# Nanobody substitutions against a Moraxella catarrhalis DUF402 domain-containing protein

Target sequence: MIVKFIARNNQYNDWLIKDKLYIVLDIYFNFYDKKIEIVVKSEDNHTPYVFDLSDFEIINSDLPQNWNFILHDNESVSLRPKEFLNEFWEEFHDGNPEYEKIFWDVYRKLEEFYIAQALFL

Starting nanobody: QVQLVESGGGLVQAGGSLRLSCAVSGRTSSINIMGWFRQAPGKEREFVAGINWKDGDTYVADSAKGRFTISRDNAKNSVYLQMDSLKPEDTALYYCAASILMMPFENFRPSRADYWGQGTQVTVSS

Co-folded model of the target and the binder:
């Protein structure tokens, strides 16, 4: 999924750039707070951040075929690349070099997926 | 695997002060954000204050702004909530929480916390 950040009152200026496109890395349907939440690679040293989808415009709604559906015990739902399952985010944020390599490999594959679609549209 | 243990709760008179502590152990380098939440009887957990575990930036909810201060001690792997000018409305069970993911503090909801402490009771008498 590709989203465009809709800046409102200088919200998130440290992490996002107004009208810039971002590749979505993870989608969480938060039924407790009635929010759809997304992970994008931020402007803060490429750190992945969680944001509310309502702060963005969806530009491309397509997802790659290798994304997994996860039903959580609290009835919440996630959609993410299978490489990001299990303890991926824990290992990544711990600074494990193998998991940092996996992150960038997945990110580049997502870039290629959306570039290829633009060539056929 | 992160463990959080709160301490420092108790009974205090209105206008008094307390300092809550959260001892953090286990895989602490994987944490991005920590905070304090509170739950009054018959209410949902609400955000009180948060700290960016990596850079030390802090945020305090409007209900506690100017009265509460969040801080950390890197040497002790601890987070503190200094609570000044306490009101009866501050009576609650106070929880320490941590998230593996980074987010703006306004998005740090109870459902986004990956780890919770057991809670420490704060009671403010009139």
């Amino acid at each position: 999924m590709i989203v465009k950040f809709i800046a409102r009152n200088n919200q998130y200026n440290d992490w996002l750039i107004k009208d810039k496109l971002y590749i979505v890395l993870d989608i969480y349907f938060n039924f407790y707070d009635k929010k759809i939440e997304i992970v994008v690679k931020s402007e803060d040293n490429h750190t992945p951040y969680v944001f509310d989808l309502s702060d963005f415009e969806i530009i491309n709604s397509d997802l790659p075929q290798n994304w997994n559906f996860i039903l959580h015990d609290n009835e919440s739902v996630s959609l993410r690349p299978k490489e990001f399952l299990n303890e991926f985010w824990e290992e990544f944020h711990d600074g494990n070099p193998e998991y940092e390599k996996i992150f960038w490999d997945v990110y580049r594959k997502l870039e290629e997926f959306y570039i290829a679609q633009a060539l056929f549209l | 695997q992160v463990q959080l243990v709160e301490s420092g709760g108790g009974l205090v008179q209105a206008g008094g002060s307390l300092r809550l502590s959260c001892a953090v152990s286990g895989r602490t380098s994987s944490i991005n954000i920590m905070g304090w939440f509170r739950q009054a009887p018959g209410k949902e957990r609400e955000f009180v204050a948060g700290i960016n575990w990596k850079d030390g930036d802090t945020y305090v909810a409007d209900s506690a702004k100017g009265r509460f201060t969040i801080s950390r001690d890197n040497a002790k792997n601890s987070v503190y909530l200094q609570m000044d000018s306490l009101k009866p409305e501050d009576t609650a069970l106070y929880y320490c929480a941590a998230s593996i993911l980074m987010m703006p503090f306004e998005n740090f909801r109870p459902s986004r916390a990956d780890y919770w402490g057991q809670g420490t009771q704060v009671t403010v008498s009139s």

The target site has a helical, largely acidic patch (Trp89, Glu90, Glu91, His93, Asp94), a strand surface around Val50 bordered by Lys35, Glu37 and Asp52, and a loop bearing Gln11, Tyr12 and Trp15. The binder's CDR1 meets the helix, while its CDR3 spans all three regions. Numbering is sequential along each chain and follows no antibody scheme.

All structures and binding effects described here are computed predictions rather than measurements. Each step makes one or more substitutions in the incumbent, the best binder so far, and is compared with it.

## CDR3 and the target helix

Step 1 combines Leu101Lys and Glu106Ile in CDR3 and ranks far lower than the starting design, which remains the incumbent. Leu101 rests against target Val50 and Trp89; lysine keeps Val50 but trades Trp89 for Tyr28. Ile106 still touches target Gln11 and Tyr12, without glutamate's hydrogen bonds. A charge on a hydrophobic patch is a plausible cause, although the two substitutions are not separated.

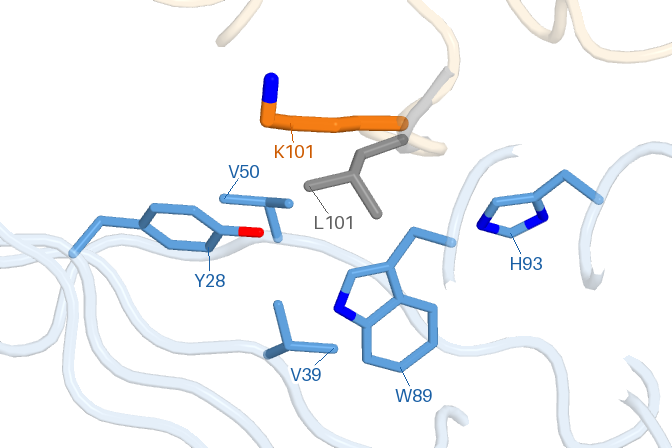
Leu101Lys near target Tyr28, Val50 and Trp89, with the old side chain gray, the new one orange and target residues blue. Throughout, dashed lines are the polar contacts of just the one model drawn; the text goes by what most predictions agree on, which may be fewer bonds.

Step 2, Tyr115Leu, is predicted to be very damaging. This CDR3 tyrosine hydrogen-bonds to target Glu90, whereas leucine finds no lasting contact. Binder Glu106 also loses its bond to target Tyr12, and binder Arg112 leaves target Val50. These wider changes suggest that the ring helps support the loop, beyond supplying a hydrogen bond.

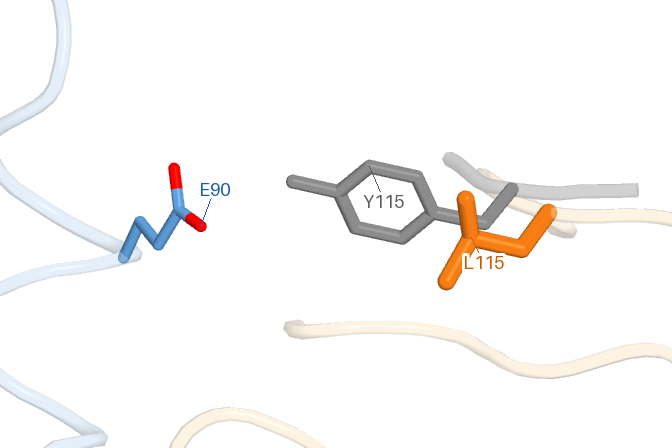
Tyr115Leu beside target Glu90.

In step 3, Arg27Ser with Glu106Asp ranks worse. In CDR1, Arg27 forms salt bridges with target Glu87, Glu91 and Asp94, while serine only grazes Glu90. The shorter Asp106 keeps the bond to target Gln11 but loses Tyr12. Removing a positive charge from the acidic patch and shortening the reach to the loop could both contribute.

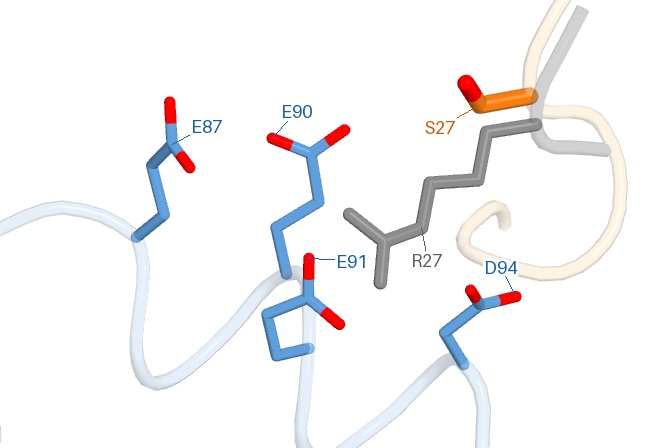
Arg27Ser with target Glu87, Glu90, Glu91 and Asp94.

Step 4 pairs Asn32Gly with Ile100Lys, and the result is expected to be a much weaker binder. Glycine gives up asparagine's hydrogen bond and packing with target His93. Lys100 gains a salt bridge to target Glu90 but lacks isoleucine's contact with Trp89, and binder Glu106 loses its hydrogen bonds. The new charge pair apparently cannot offset these losses.

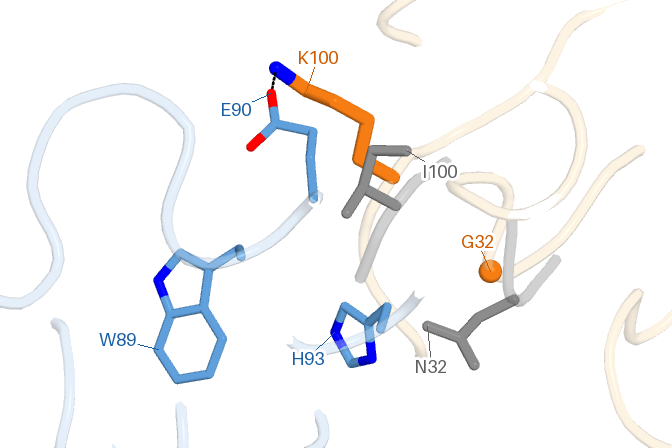
Ile100Lys and Asn32Gly with target Trp89, Glu90 and His93.

Ser30Ala, step 5, is predicted to be tolerated, ranking about level, and is not carried forward. Either side chain lies against target Glu90, so the hydroxyl at this CDR1 position seems to add little.

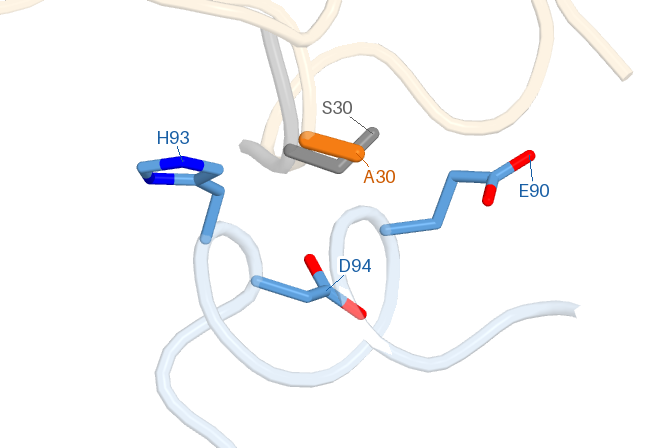
Ser30Ala near target Glu90, His93 and Asp94.

## CDR3 along the target strands and loop

Step 6 introduces Asn32Thr, Ile100Gln, Glu106Leu and Arg109Tyr, and ranks far worse. The original residues touch all three target regions, with binder Arg109 forming salt bridges to target Glu37 and Asp52. The variant cannot be placed reliably on the target, so there are no new contacts to explain the result.

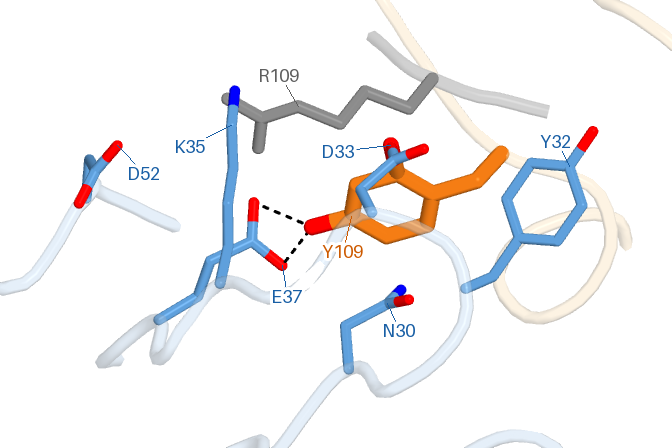
Arg109Tyr with target Asp33, Lys35, Glu37 and Asp52.

Step 7, Arg112Pro, is predicted to be severely damaging. Arginine lies across target Glu37 and Val50 and pairs with the Glu37 charge; proline touches Tyr28 instead. Nearby, binder Arg109 loses its salt bridge to target Glu37 and gains one to Asp33. Proline restricts the backbone, so the cost may reflect a distorted CDR3 more than the missing charge.

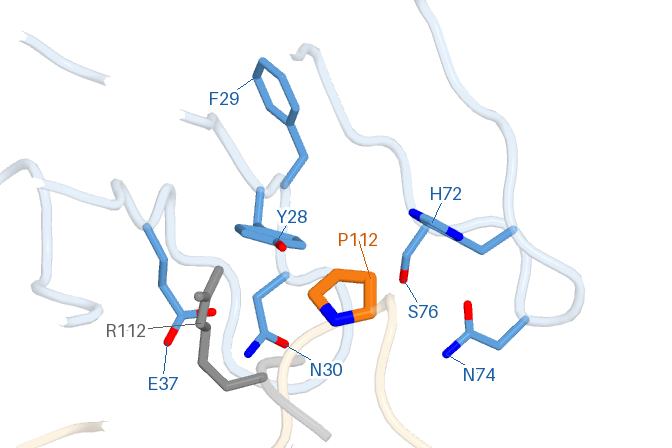
Arg112Pro, with the old binder laid onto the new pose, near target Tyr28, Asn30 and Glu37.

With Pro104Val, step 8 ranks about the same, and the incumbent stays. Valine preserves proline's packing against target Tyr12 and Trp15 and exchanges Phe51 for Tyr49. This aromatic cluster appears to accept either compact nonpolar residue. Binder Glu106 loses its hydrogen bonds here with no evident net cost.

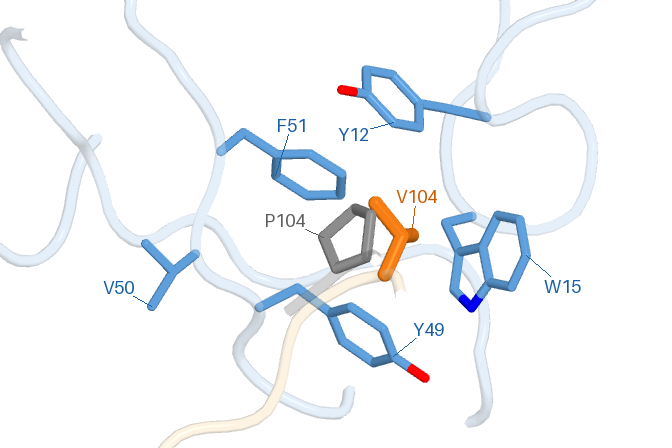
Pro104Val among target Tyr12, Trp15, Tyr49 and Phe51.

Step 9 makes Glu106Tyr alone and ranks lower. Tyrosine sits against target Gln11 and Tyr12 without glutamate's hydrogen bonds, and binder Arg112 loses contact with target Val50. Since step 8 sheds the same bonds without falling in rank, a poor fit of the bulky ring may be part of the cause.

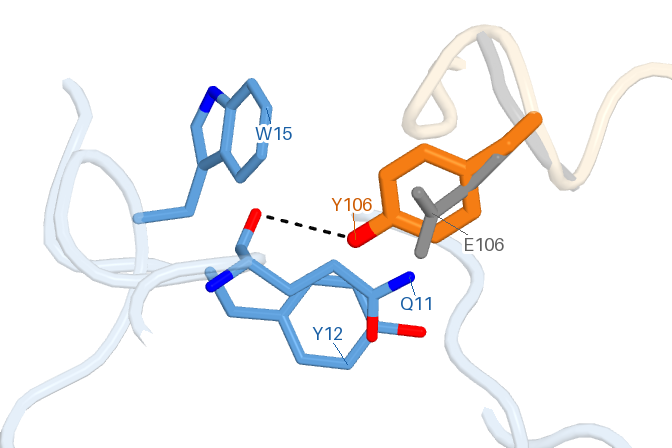
Glu106Tyr beside target Gln11, Tyr12 and Trp15.

## The target helix and neighboring strand surface

In step 10, Ser29Arg and Asn32Leu give what is expected to be a weaker binder. Arg29 replaces serine's hydrogen bond to target Asp94 with a salt bridge, while Leu32 touches target His93 but cannot bond to it as asparagine does. In CDR3, Glu106 loses its hold on the target loop. As in step 4, an added salt bridge to the helix fails to make up for the accompanying changes.

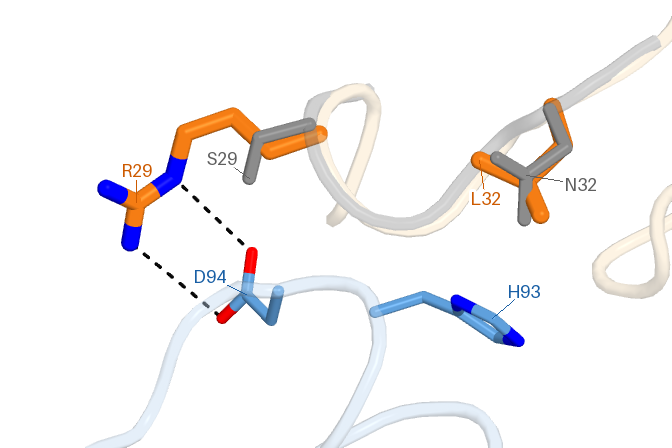
Ser29Arg and Asn32Leu with target His93 and Asp94.

Step 11, Leu101Met, ranks far higher and becomes the incumbent. Methionine keeps leucine's contacts with target Val50 and Trp89 and also reaches Val39. Binder Ile100 gains packing against target His93, as does binder Arg27 against target Glu90. The longer, unbranched side chain probably fills the hydrophobic patch more completely, without the charge that lysine brings.

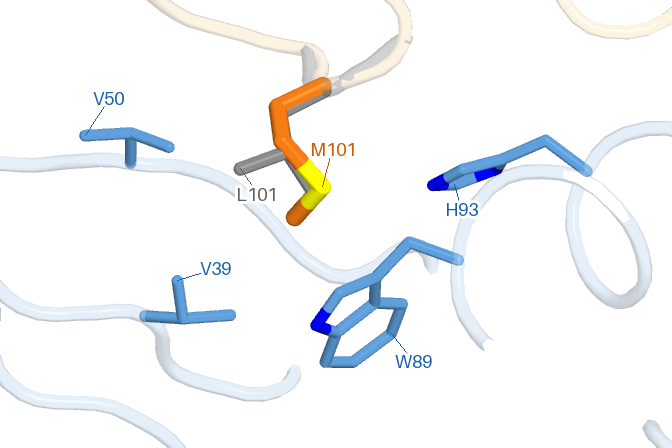
Leu101Met among target Val39, Val50, Trp89 and His93.

Step 12 adds Glu106Leu and Arg109His to the Met101 design and ranks worse. Glu106, which by now only leans on target Tyr12, becomes a leucine that scarcely reaches Gln11. His109 hydrogen-bonds to target Lys35, avoiding arginine's close approach of like charges, but forfeits the salt bridges to target Glu37 and Asp52. Those bridges may be worth more than the repulsion costs, though neither substitution is isolated.

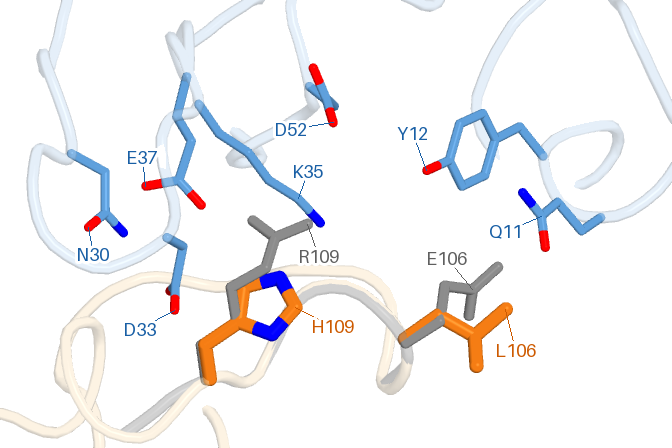
Arg109His and Glu106Leu with target Gln11, Tyr12, Lys35, Glu37 and Asp52.

Step 13 applies Ser30Ala to this incumbent; it is again predicted to be tolerated and is not kept. Serine now touches target Glu90 and Asp94, and alanine only Glu90. Binder Tyr115 loses its hydrogen bond to target Glu90 with little change in rank, suggesting that this bond alone does not explain step 2.

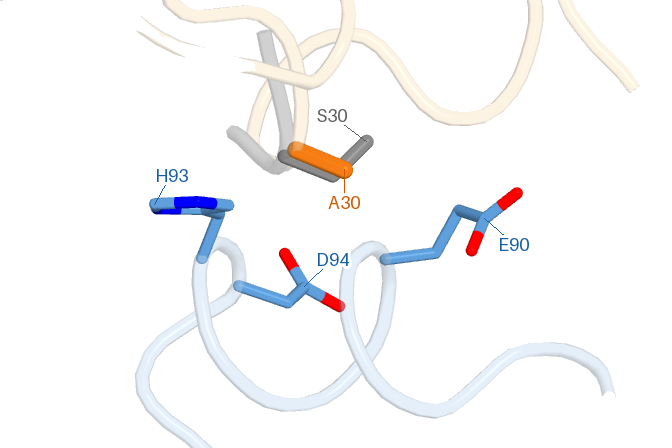
Ser30Ala alongside target Glu90, His93 and Asp94.

Step 14 combines Ser29Gly, Ser30Ala, Asn32Ser and Met102Leu. The set is predicted to be advantageous, and all four enter the incumbent. Gly29 gives up the hydrogen bond to target Asp94, Ala30 stays against target Glu90, and the smaller Ser32 retains the bond to target His93. Like methionine, Leu102 rests on target Tyr49 and bonds backbone to backbone with Val50. Elsewhere, binder Arg27 gains a salt bridge to target Glu87, while binder Tyr115 loses its bond to target Glu90. These contacts offer no clear explanation, and no single substitution can take the credit.

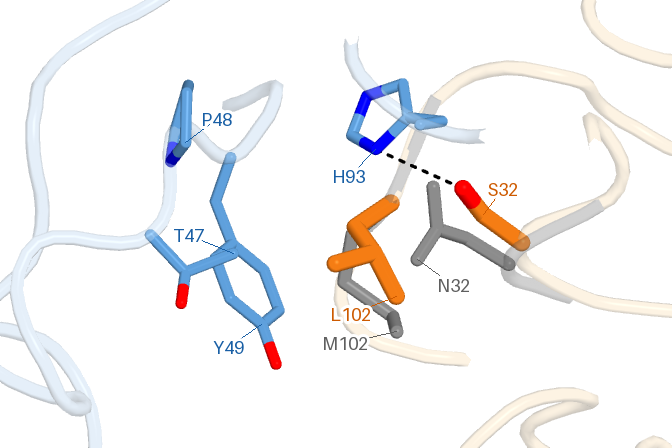
Met102Leu and Asn32Ser with target Thr47, Pro48, Tyr49 and His93.

## Charged positions around the interface

Lys54Met in CDR2, step 15, ranks lower than the new incumbent. Lysine donates a hydrogen bond to the backbone of target His93, whereas methionine makes no persistent contact. The two are similar in length, so the amino group probably matters, and its charge may also suit the acidic helix.

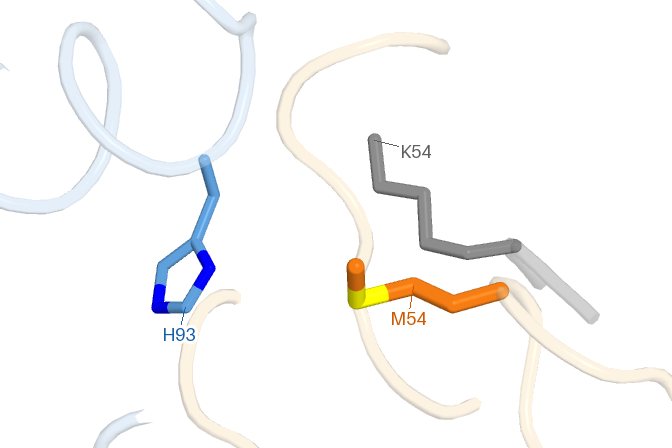
Lys54Met near target His93.

Step 16, Arg27Lys, leaves the rank essentially unchanged, and arginine stays. Lysine keeps the salt bridge to target Glu91 but not those to Glu87 and Asp94. Meanwhile, the backbone of binder Ala30 bonds to target Asp94, and binder Tyr115 regains target Glu90. The retained charge and these new bonds may compensate.

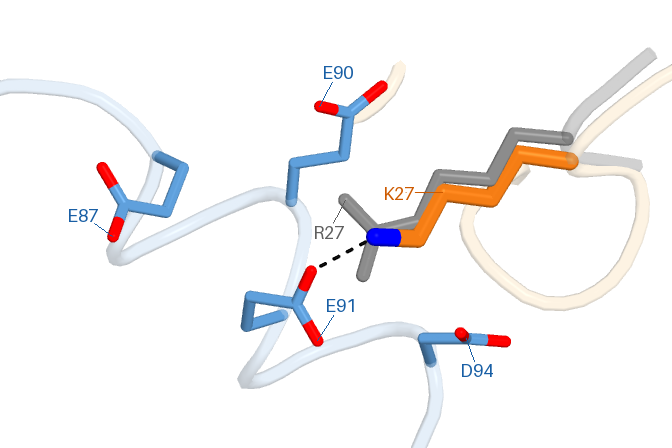
Arg27Lys with target Glu87, Glu90, Glu91 and Asp94.

Step 17 pairs Glu106Ile with Arg112Leu; the design is expected to be a stronger binder and becomes the incumbent. Ile106 only brushes target Gln11 and Tyr12, and binder Asn107 gains the packing against Tyr12 that glutamate had. Leu112 gives up arginine's salt bridge and its contact with target Val50, lying against target Tyr28 and Glu37. Nonpolar packing without proline's backbone restriction may help, but the gain belongs to the pair. The presence of Glu106Ile here also points to Leu101Lys as the likelier cause of the drop in step 1.

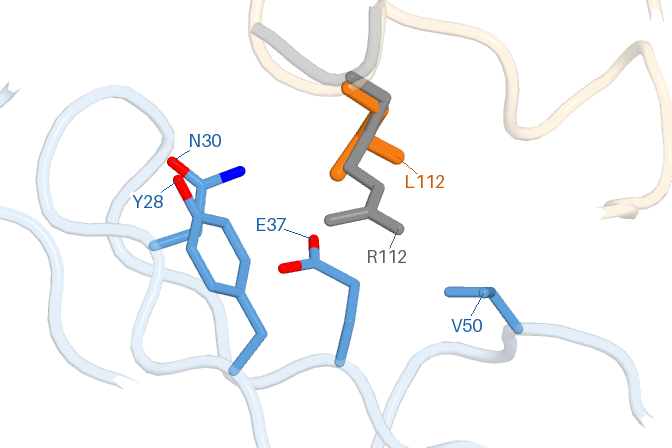
Arg112Leu among target Tyr28, Asn30, Glu37 and Val50.

## The whole interface

The best design overall carries Ser29Gly, Ser30Ala, Asn32Ser, Leu101Met, Met102Leu, Glu106Ile and Arg112Leu. It ranks far higher than the start, and its interface is predicted with confidence.

Final nanobody: QVQLVESGGGLVQAGGSLRLSCAVSGRTGAISIMGWFRQAPGKEREFVAGINWKDGDTYVADSAKGRFTISRDNAKNSVYLQMDSLKPEDTALYYCAASIMLMPFINFRPSLADYWGQGTQVTVSS

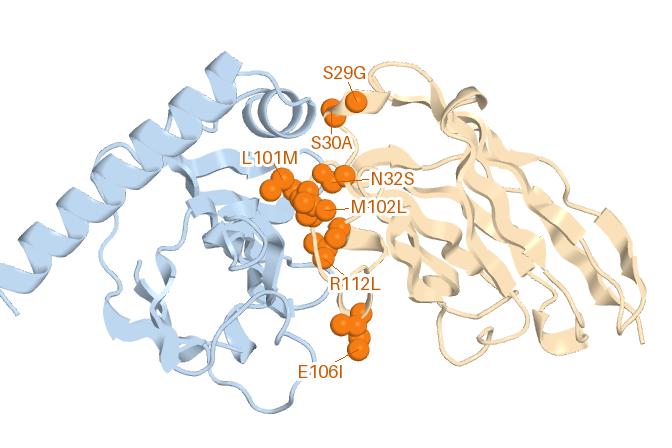
The final complex, with the target pale blue, the binder pale orange and side chains that differ from the start as orange spheres.

The predictions favor a hydrophobic CDR3 center. Methionine at binder position 101, reaching target Val39, Val50 and Trp89, is the only gain traced to a single substitution. Around it, binder Ile100 covers target Trp89, binder Leu102 pairs its backbone with target Val50, and proline or valine at 104 meets the aromatic cluster. Leucine at 112 and isoleucine at 106 are favored together.

Around that center, the better-ranked binders keep arginine or lysine at 27 for the acidic helix, and a small hydrogen-bonding residue at 32 and lysine at 54 for target His93. They also keep arginine at 109 for target Glu37 and Asp52, and tyrosine at 115. Position 30 accepts serine or alanine.

Single substitutions argue against proline at binder position 112, leucine at 115, tyrosine at 106 and methionine at 54. Combined substitutions argue less directly against lysine at 100 or 101 and against removing the positive charge at 27 or 109. Despite the target's acidity, the predictions do not favor adding salt bridges at the expense of hydrophobic packing or the hydrogen bond to target His93.